# Two Helices Against an IS110 Family Transposase

What are we trying to bind? The target is an IS110 family transposase from Pontibacter, or perhaps one domain of it. Transposases of this kind help mobile DNA move within genomes. The binder is a 63-residue miniprotein that meets the target with two helices.

Target sequence: MKACKAVLASIEKQLERLEEQMQQTAEEHCRDLFSLLQTIPGISSKSAMELIIVSGGFKNFTSAKQFSAFIGICPCINESGTSIRGYRGISRIGDKNIRATLYMCSMAAKVYNRGCRELYERMVAAGKAKKVALVAVINKLLKQVFGIVNSGEVYCANS

Starting binder sequence: SKKFKRKMKKLELIYILIKKIEKFNKEYDEFIKSKSEDFLELYKIALFKFYEMRDMFYEIKKM

Folding the sequences together gives this model.
Amino acid sequence: MKACKAVLASIEKQLERLEEQMQQTAEEHCRDLFSLLQTIPGISSKSAMELIIVSGGFKNFTSAKQFSAFIGICPCINESGTSIRGYRGISRIGDKNIRATLYMCSMAAKVYNRGCRELYERMVAAGKAKKVALVAVINKLLKQVFGIVNSGEVYCANS
Amino acid sequence: SKKFKRKMKKLELIYILIKKIEKFNKEYDEFIKSKSEDFLELYKIALFKFYEMRDMFYEIKKM
């Protein structure tokens, strides 16, 4: 029956609208930090907001290393089971989605972010696997993120 | 028939999803109006619930 397809199309539109409204509300609430993160080449509006949400506005993190360990970026690290925040159901979303997001950021950053591009090219020229080089780019991106979060100043390509 | 049972299950799940969306909209509106100082924490919970609804939608759509 075509009624099922019509109802599903209506639901899909409703969910898309709601997602957009939620995104806009969060962006307005976090405008300063949202704007700062987007100055980093390789970080989009969607990536920036996801980073802010997963980190809780970076309130509970002092370094890129701490955050990288929290989300499980290192290829050799399996989740070892120390509860950091006490809400394990939400960690499943943060672990999977944010890692995929940072991977996509690294694909852009290896081209458009000078520090990340130079790192990537150096590692590939040294014979490293592209995946290993991209993980290094992710970690460099996170250092740039924490640099601007801690300073409150826009990204500068000198790093 | 199995085809009929699957179609009836699909309609049941659609109804459940509609009710979840209605409940979510009410709770989200209350959250936004509250202007809680824990905005990001509550927003993260809301976002998790939203993704659960979206995942359910795509599973129904595949049926």

Where does the binder sit? One long target helix offers a greasy stripe: Leu8, Ile11, Leu15, Leu18 and Met22, with Glu12 and Glu19 alongside. Further on come Thr25, Ala26, His29 and Cys30, then Ile52, Ile53 and Gly56. The binder's helix 1 lays Ile14, Leu17, Ile21, Phe24 and Tyr28 along the stripe. Its helix 2 adds Phe39, Leu40, Tyr43, Leu47, Phe50 and Phe57.

Every structure and outcome here is a prediction model's opinion of the interface, not a laboratory measurement. Each variant is compared with the incumbent, the best design so far.

## 1. F4E, Y28F and D55E

What happens if Y28F strips a hydroxyl from helix 1, D55E lengthens an acid on helix 2, and F4E puts a charge near the start of helix 1? The variant scores above the incumbent, so all three swaps carry forward. Tyr28 packs on the target's Met22; Phe28 also reaches Gln21 and Thr25. Asp55 has no steady contact, whereas Glu55 forms salt bridges with target Arg92 and Lys96 and packs on Ile93. Glutamate's extra length probably helps it reach them. Position 4 touches nothing before or after, and the trio's shares cannot be separated.

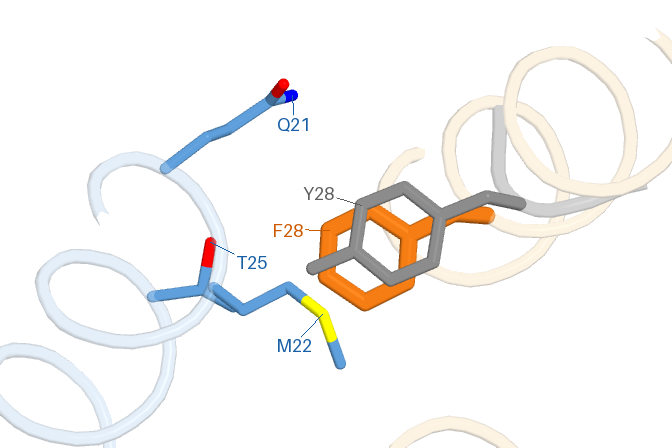
Y28F near target residues Gln21, Met22 and Thr25, with the old side chain gray, the new one orange and the target's residues blue. These views use one predicted model apiece and draw its polar contacts as dashes; only those that persist from model to model count as bonds in the text.

## 2. I21H, K44T and F50P

Can the middle of the interface take I21H on helix 1, with K44T and F50P on helix 2? This variant scores far below the incumbent, which stays as it is. In the incumbent, Ile21 packs on target Leu15, Lys44 on Ile53, and Phe50 on Leu15, Leu18, Glu19 and Met22. The model offers no trustworthy placement for the variant, so there are no new contacts to read. Proline fits poorly inside a helix, which may be part of the trouble.

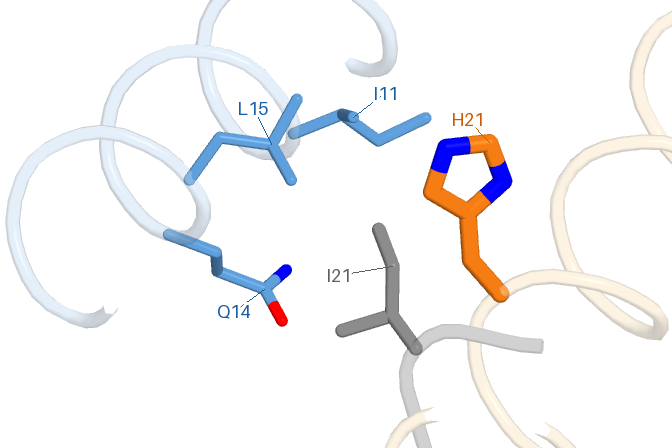
I21H near target residues Ile11, Gln14 and Leu15, with the variant laid onto the earlier design's pose.

## 3. F24Y and K44R

Does a hydroxyl matter at position 24 of helix 1, if K44R also trades one positive charge for another on helix 2? The variant scores below the incumbent, and neither swap is kept. Yet Tyr24 still packs on the target's Leu18 and Met22, as Phe24 does, and Arg44 still packs on Ile53. The visible losses lie elsewhere: Phe28 lets go of Thr25, and Tyr51 of Ile93. The contacts at the swapped positions don't explain the drop.

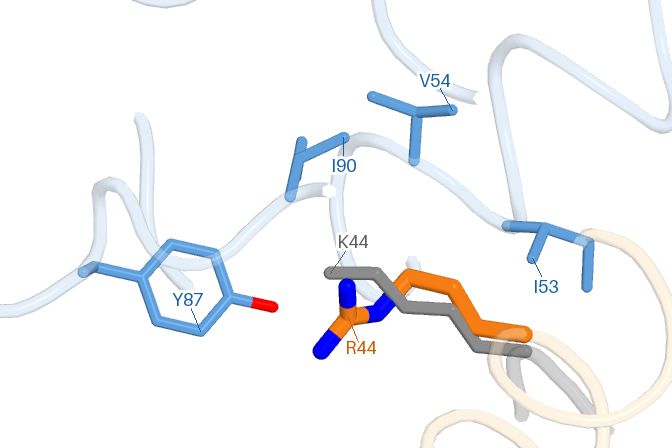
K44R near target residues Ile53, Val54, Tyr87 and Ile90.

## 4. Y43K, K44R and I60M

What if Y43K puts a positive charge in the middle of helix 2, beside K44R and with I60M further along? It scores far below the incumbent, which remains unchanged. Tyr43 makes a hydrogen bond to the backbone of target Met22 and packs on Met22, Thr25, Ala26, Met49 and Ile53. Lys44 packs on Ile53, and Ile60 only grazes Leu8. With the swaps in, the predicted pose is too uncertain to interpret. A charged lysine among those largely nonpolar neighbors is a plausible culprit, though three swaps arrive together.

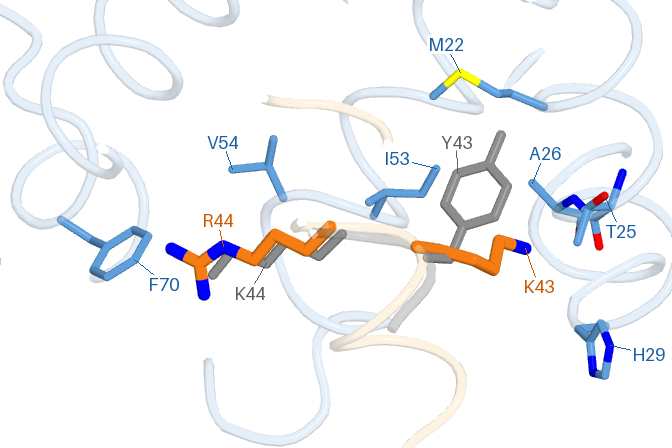
Y43K and K44R near target residues Met22, Thr25, Ala26, His29, Ile53, Val54 and Phe70.

## 5. F39Y and Y51F

On helix 2, F39Y adds a hydroxyl and Y51F removes one; is that an even trade? No: the variant scores below the incumbent, and both swaps are dropped. Tyr39 keeps target His29 but loses Thr25. Tyr51 hydrogen-bonds to Glu50 and packs on Ile93 and Asn97. Phe51 packs on Glu50, Gly94, Asn97 and Ile98 instead, without the hydrogen bond. Phenylalanine has no hydroxyl to offer Glu50, which may outweigh its added packing.

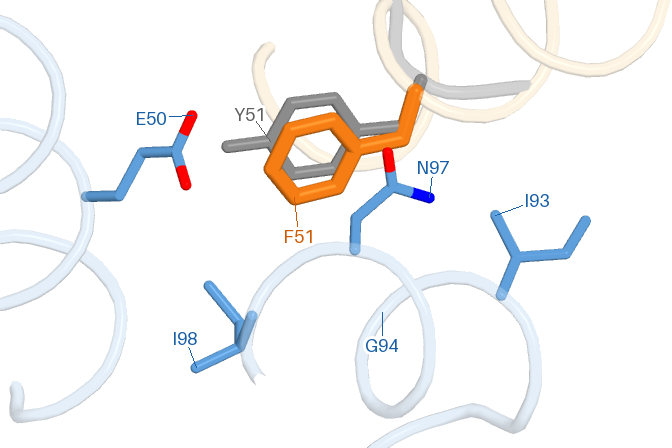
Y51F near target residues Glu50, Ile93, Gly94, Asn97 and Ile98.

## 6. F28Y and L40Y

Suppose F28Y restores the tyrosine on helix 1 while L40Y puts a large ring on helix 2. Which way does the score move? Hardly at all: the variant scores level with the incumbent, which keeps its place. Tyr28 retains target Met22 and gains a hydrogen bond to Thr25, but loses its packing on Gln21. Leu40 only skims Cys30, Ile52, Ile53, Gly56 and Gly57; Tyr40 packs firmly on all five. Leu47, however, loses Ile53. Gains and losses may roughly cancel.

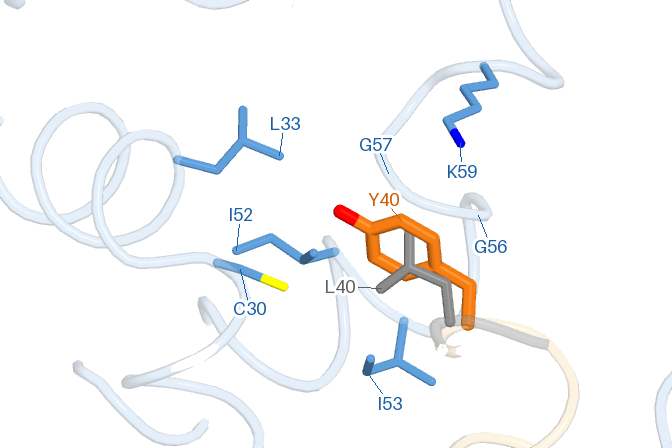
L40Y near target residues Cys30, Leu33, Ile52, Ile53, Gly56, Gly57 and Lys59.

## 7. F28S and L47Y

Could a small side chain serve at position 28 if L47Y brings a ring to helix 2? The pair scores far below the incumbent, and neither swap survives. Tyr47 does its part, keeping target Met22, Met49 and Ile53 while adding packing and a hydrogen bond to Glu50. Ser28 holds nothing steadily, where Phe28 packs on Gln21, Met22 and Thr25. Serine is probably too small and polar to cover that patch. Arg54 also loses its hydrogen bond to Asn97, and Glu55 its packing on Ile93.

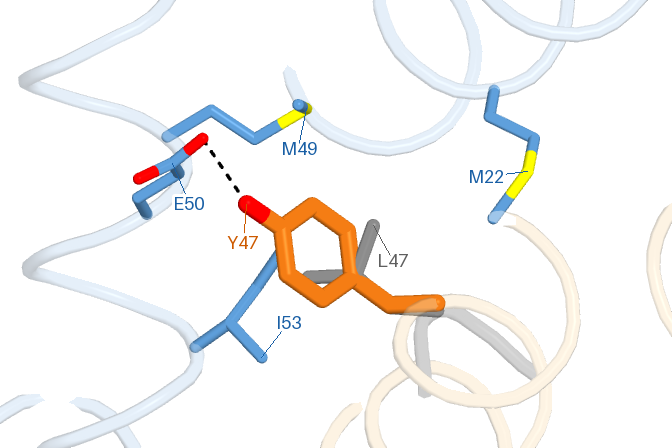
L47Y near target residues Met22, Met49, Glu50 and Ile53.

## 8. L47I and F57I

Is isoleucine greasy enough to replace both a leucine and a phenylalanine on helix 2, through L47I and F57I? The variant scores below the incumbent, which stands. Leu47 packs on target Met22, Met49 and Ile53, but Ile47 merely brushes Met22. Ile57 keeps Ile11, Glu12 and Leu15 and gives up Leu8. Isoleucine is smaller than phenylalanine, so it likely covers less here. New contacts from Ile14, Phe39 and Leu40 do not rescue the score.

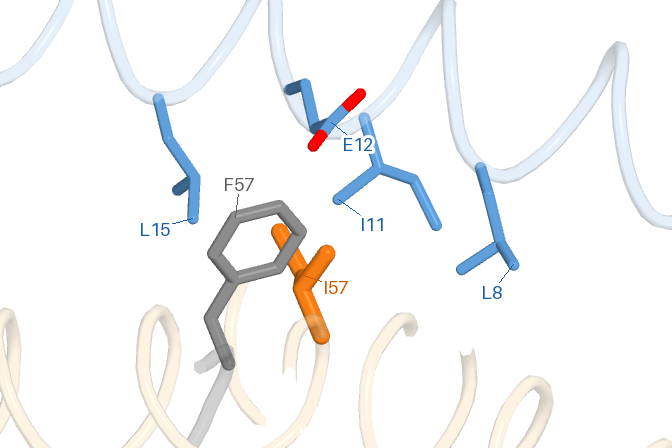
F57I near target residues Leu8, Ile11, Glu12 and Leu15.

## 9. L40I and F50Y

What do L40I, a change of shape, and F50Y, an added hydroxyl, do to helix 2? Together they score below the incumbent, so it is retained. Tyr50 looks attractive: it keeps target Leu15, Leu18, Glu19 and Met22 and gains a hydrogen bond to the backbone of Leu15. Ile40 packs on Gly56 alone, losing Leu40's lighter touches on Cys30, Ile52, Ile53 and Gly57. Tyr43, Leu47 and Phe48 each lose a contact too. The extra hydrogen bond apparently doesn't compensate.

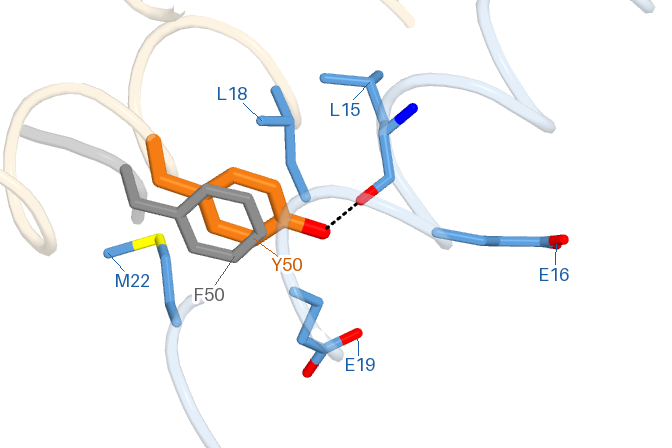
F50Y near target residues Leu15, Glu16, Leu18, Glu19 and Met22.

## 10. L40K and Y58I

Can position 40 on helix 2 carry a charge, with Y58I further along the same helix? This variant scores below the incumbent, and both swaps are set aside. Lys40 packs on the target's Gly56 and Gly57 but gives up the light touches on Cys30, Ile52 and Ile53. A positive charge probably gains little beside those nonpolar side chains. Tyr58 only brushes Glu12, and Ile58 loses even that.

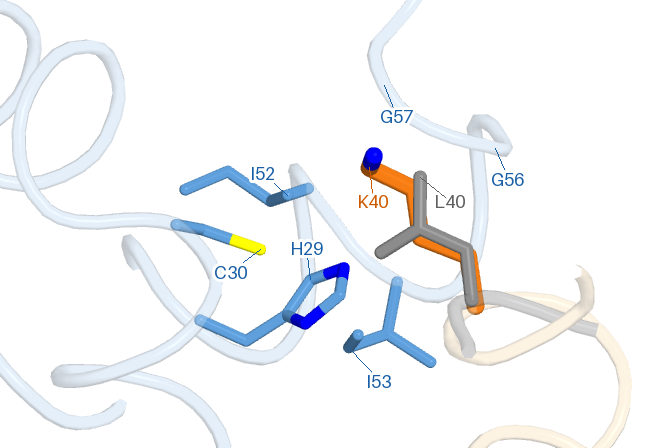
L40K near target residues His29, Cys30, Ile52, Ile53, Gly56 and Gly57.

## 11. L17F, F50I and E55K

What if L17F enlarges a helix 1 side chain, F50I shrinks one on helix 2, and E55K reverses a charge there? The result scores below the incumbent, which does not change. Phe17 keeps target Ile11 and adds Leu15. Ile50 holds Leu18 and Met22 but loses Leu15 and Glu19. Lys55 has no steady contact, whereas Glu55 pairs with Arg92 and Lys96. Like charges repel, which likely counts against lysine, though the blame can't be assigned to one swap.

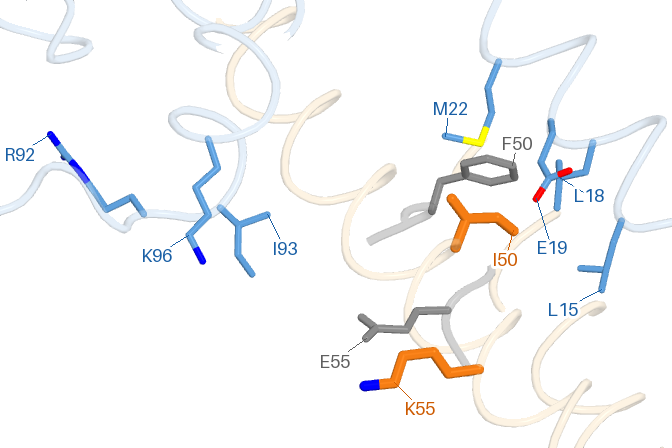
F50I and E55K near target residues Leu15, Leu18, Glu19, Met22, Arg92, Ile93 and Lys96.

## 12. Y43W, L47Y and K49F

Would still larger rings on helix 2 help, with Y43W, L47Y and K49F together? They score far below the incumbent, and none is adopted. Trp43 keeps target Met22, Ala26 and Ile53, but loses Thr25, Met49 and the hydrogen bond to Met22's backbone. Tyr47 packs on Met22 and Glu50, giving up Met49 and Ile53. Position 49 has no steady contact either way. Tryptophan's bulk may fit poorly, but the contacts don't settle it.

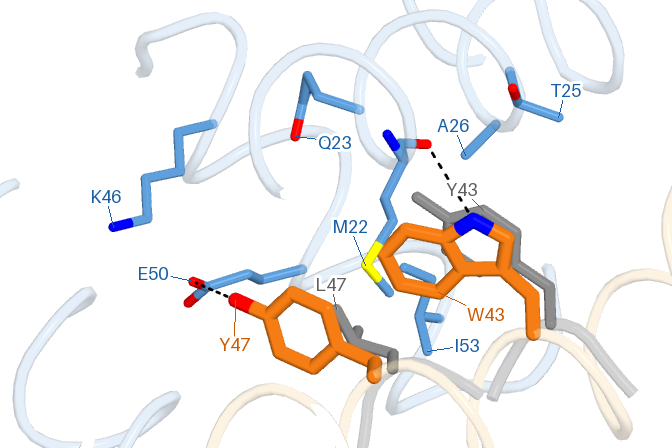
Y43W and L47Y near target residues Met22, Gln23, Thr25, Ala26, Lys46, Glu50 and Ile53.

## 13. A46I and F57Y

Does F57Y profit from a hydroxyl near the end of helix 2, with A46I enlarging a side chain earlier in it? The variant scores below the incumbent, so Ala46 and Phe57 stay. Tyr57 keeps target Leu8, Ile11, Glu12 and Leu15 and adds a hydrogen bond to Glu12. But the binder's Lys61 loses its salt bridge to that same Glu12, so the new polar contact may simply replace a charged one. Position 46 only grazes Met22 with either residue.

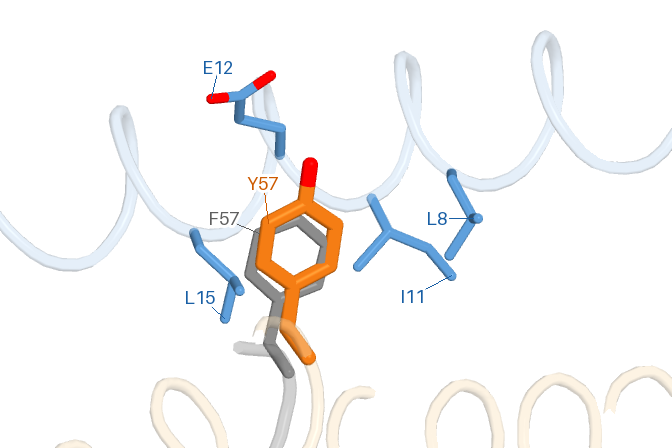
F57Y near target residues Leu8, Ile11, Glu12 and Leu15.

## 14. I14M, K44L and E55M

If I14M, on helix 1, and K44L and E55M, on helix 2, all favor greasy side chains, does the interface improve? It scores far below the incumbent, which holds. Met14 actually gains, packing on target Cys4 and Val7 as well as Leu8, and Leu44 keeps Ile53. Met55 loses everything steady, including the salt bridges to Arg92 and Lys96. Uncharged methionine cannot replace those, a likely part of the fall.

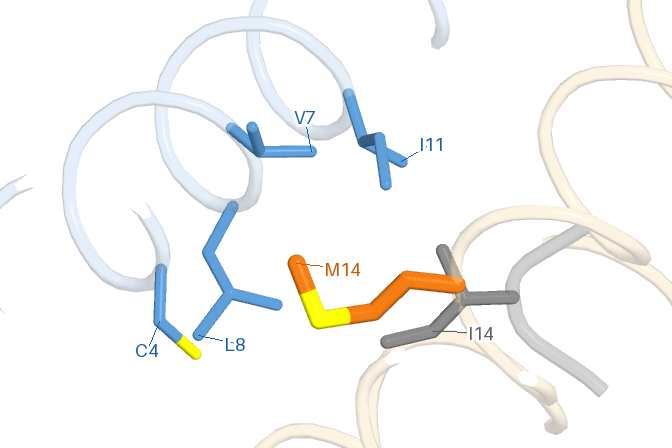
I14M near target residues Cys4, Val7, Leu8 and Ile11.

## 15. L40M and A46G

Is flexible methionine a good match for position 40, with A46G trimming helix 2 nearby? The variant scores far below the incumbent, and both swaps are discarded. Met40 packs firmly on target Ile52, Ile53 and Gly56, and Gly46 still only grazes Met22. Elsewhere, Tyr51 loses its hydrogen bond to Glu50, and Arg54 its own to Asn97. Those losses are a clue, but they hardly explain so large a drop.

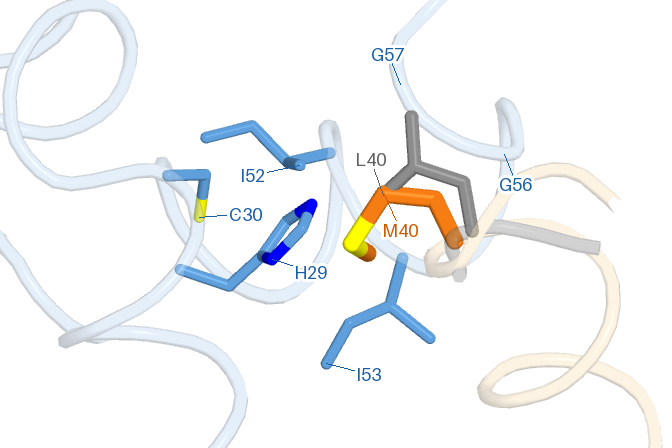
L40M near target residues His29, Cys30, Ile52, Ile53, Gly56 and Gly57.

## 16. K10Y, I21S and E52L

Can I21S trade grease for polarity on helix 1, while K10Y adds a ring there and E52L removes a charge from helix 2? The trio scores far below the incumbent, which is left intact. Ser21 hydrogen-bonds to target Gln14 but loses Ile21's packing on Leu15; a small polar side chain probably covers that leucine poorly. Tyr10 packs on Cys4, and Leu52 keeps Ile93, so neither shows an obvious fault.

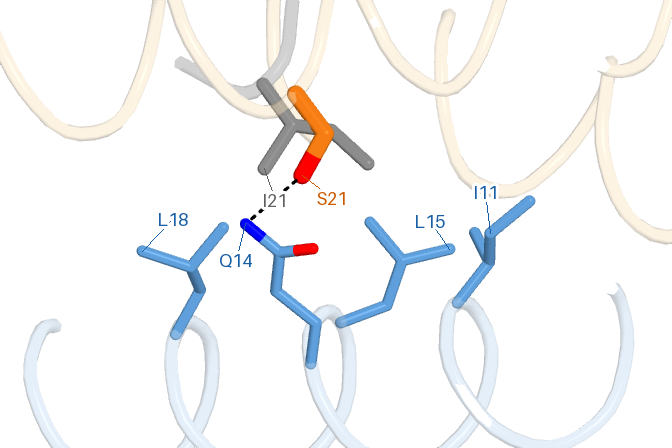
I21S near target residues Ile11, Gln14, Leu15 and Leu18.

## 17. L40F and Y43L

What if helix 2 moves its ring, gaining one through L40F and losing one through Y43L? The variant scores above the incumbent, and both swaps carry forward. Phe40 packs firmly on target His29, Cys30, Ile52, Gly56 and Gly57, where Leu40 only skims its neighbors. Leu43 keeps Met22, Thr25, Ala26 and Ile53, but gives up Met49 and the hydrogen bond to Met22's backbone. Phe40's larger nonpolar surface probably helps, though no variant tests either swap alone.

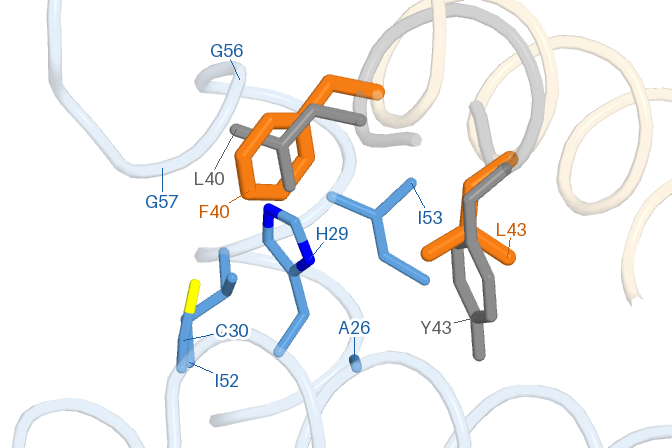
Y43L and L40F near target residues Ala26, His29, Cys30, Ile52, Ile53, Gly56 and Gly57.

## Where does this leave the design?

The last incumbent is the overall best, carrying F4E, Y28F, D55E, L40F and Y43L. It scores far above the starting design, with a confident predicted interface.

Final binder sequence: SKKEKRKMKKLELIYILIKKIEKFNKEFDEFIKSKSEDFFELLKIALFKFYEMREMFYEIKKM

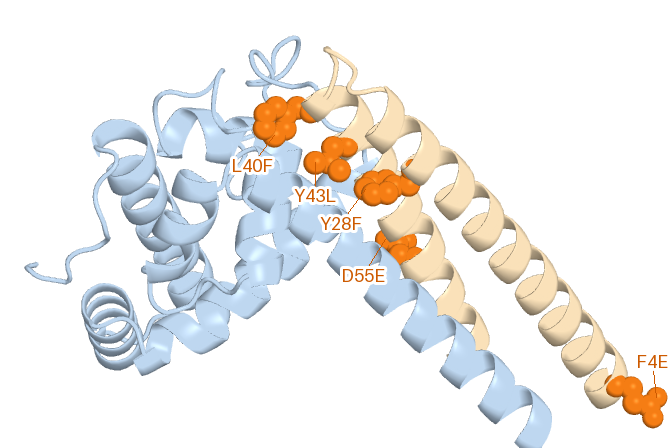
The whole final complex, with the target pale blue, the binder pale orange and the side chains that differ from the start shown as orange spheres.

## What does this target want from a binder?

Above all, the predictions favor nonpolar side chains along the target's greasy stripe. On helix 1, that means keeping Ile21 over Leu15 and an aromatic at position 28 over Met22; the variants with histidine or serine at 21, or serine at 28, all fall far. On helix 2, Phe50 and Phe57 look best left alone, since neither isoleucine nor tyrosine improves the score at either position, always in company with other swaps.

At position 40, phenylalanine appears in a winning pair and tyrosine in a level one, while isoleucine, lysine and methionine appear only in losing variants. At 43, leucine is favored alongside Phe40, and the variants with lysine or tryptophan fare badly. Leu47 also seems worth keeping.

Near target Arg92 and Lys96, position 55 calls for a negative charge long enough to reach: glutamate, rather than lysine or methionine. Tyr51, with its hydrogen bond to Glu50, is also worth preserving.

What should a designer avoid? Charges or small polar groups against the greasy stripe, proline within the helices, and faith in any single new contact. Several losing variants gain packing or a hydrogen bond. Because every variant combines swaps, these are leanings for single-swap tests to check, and only experiment can show whether the design binds.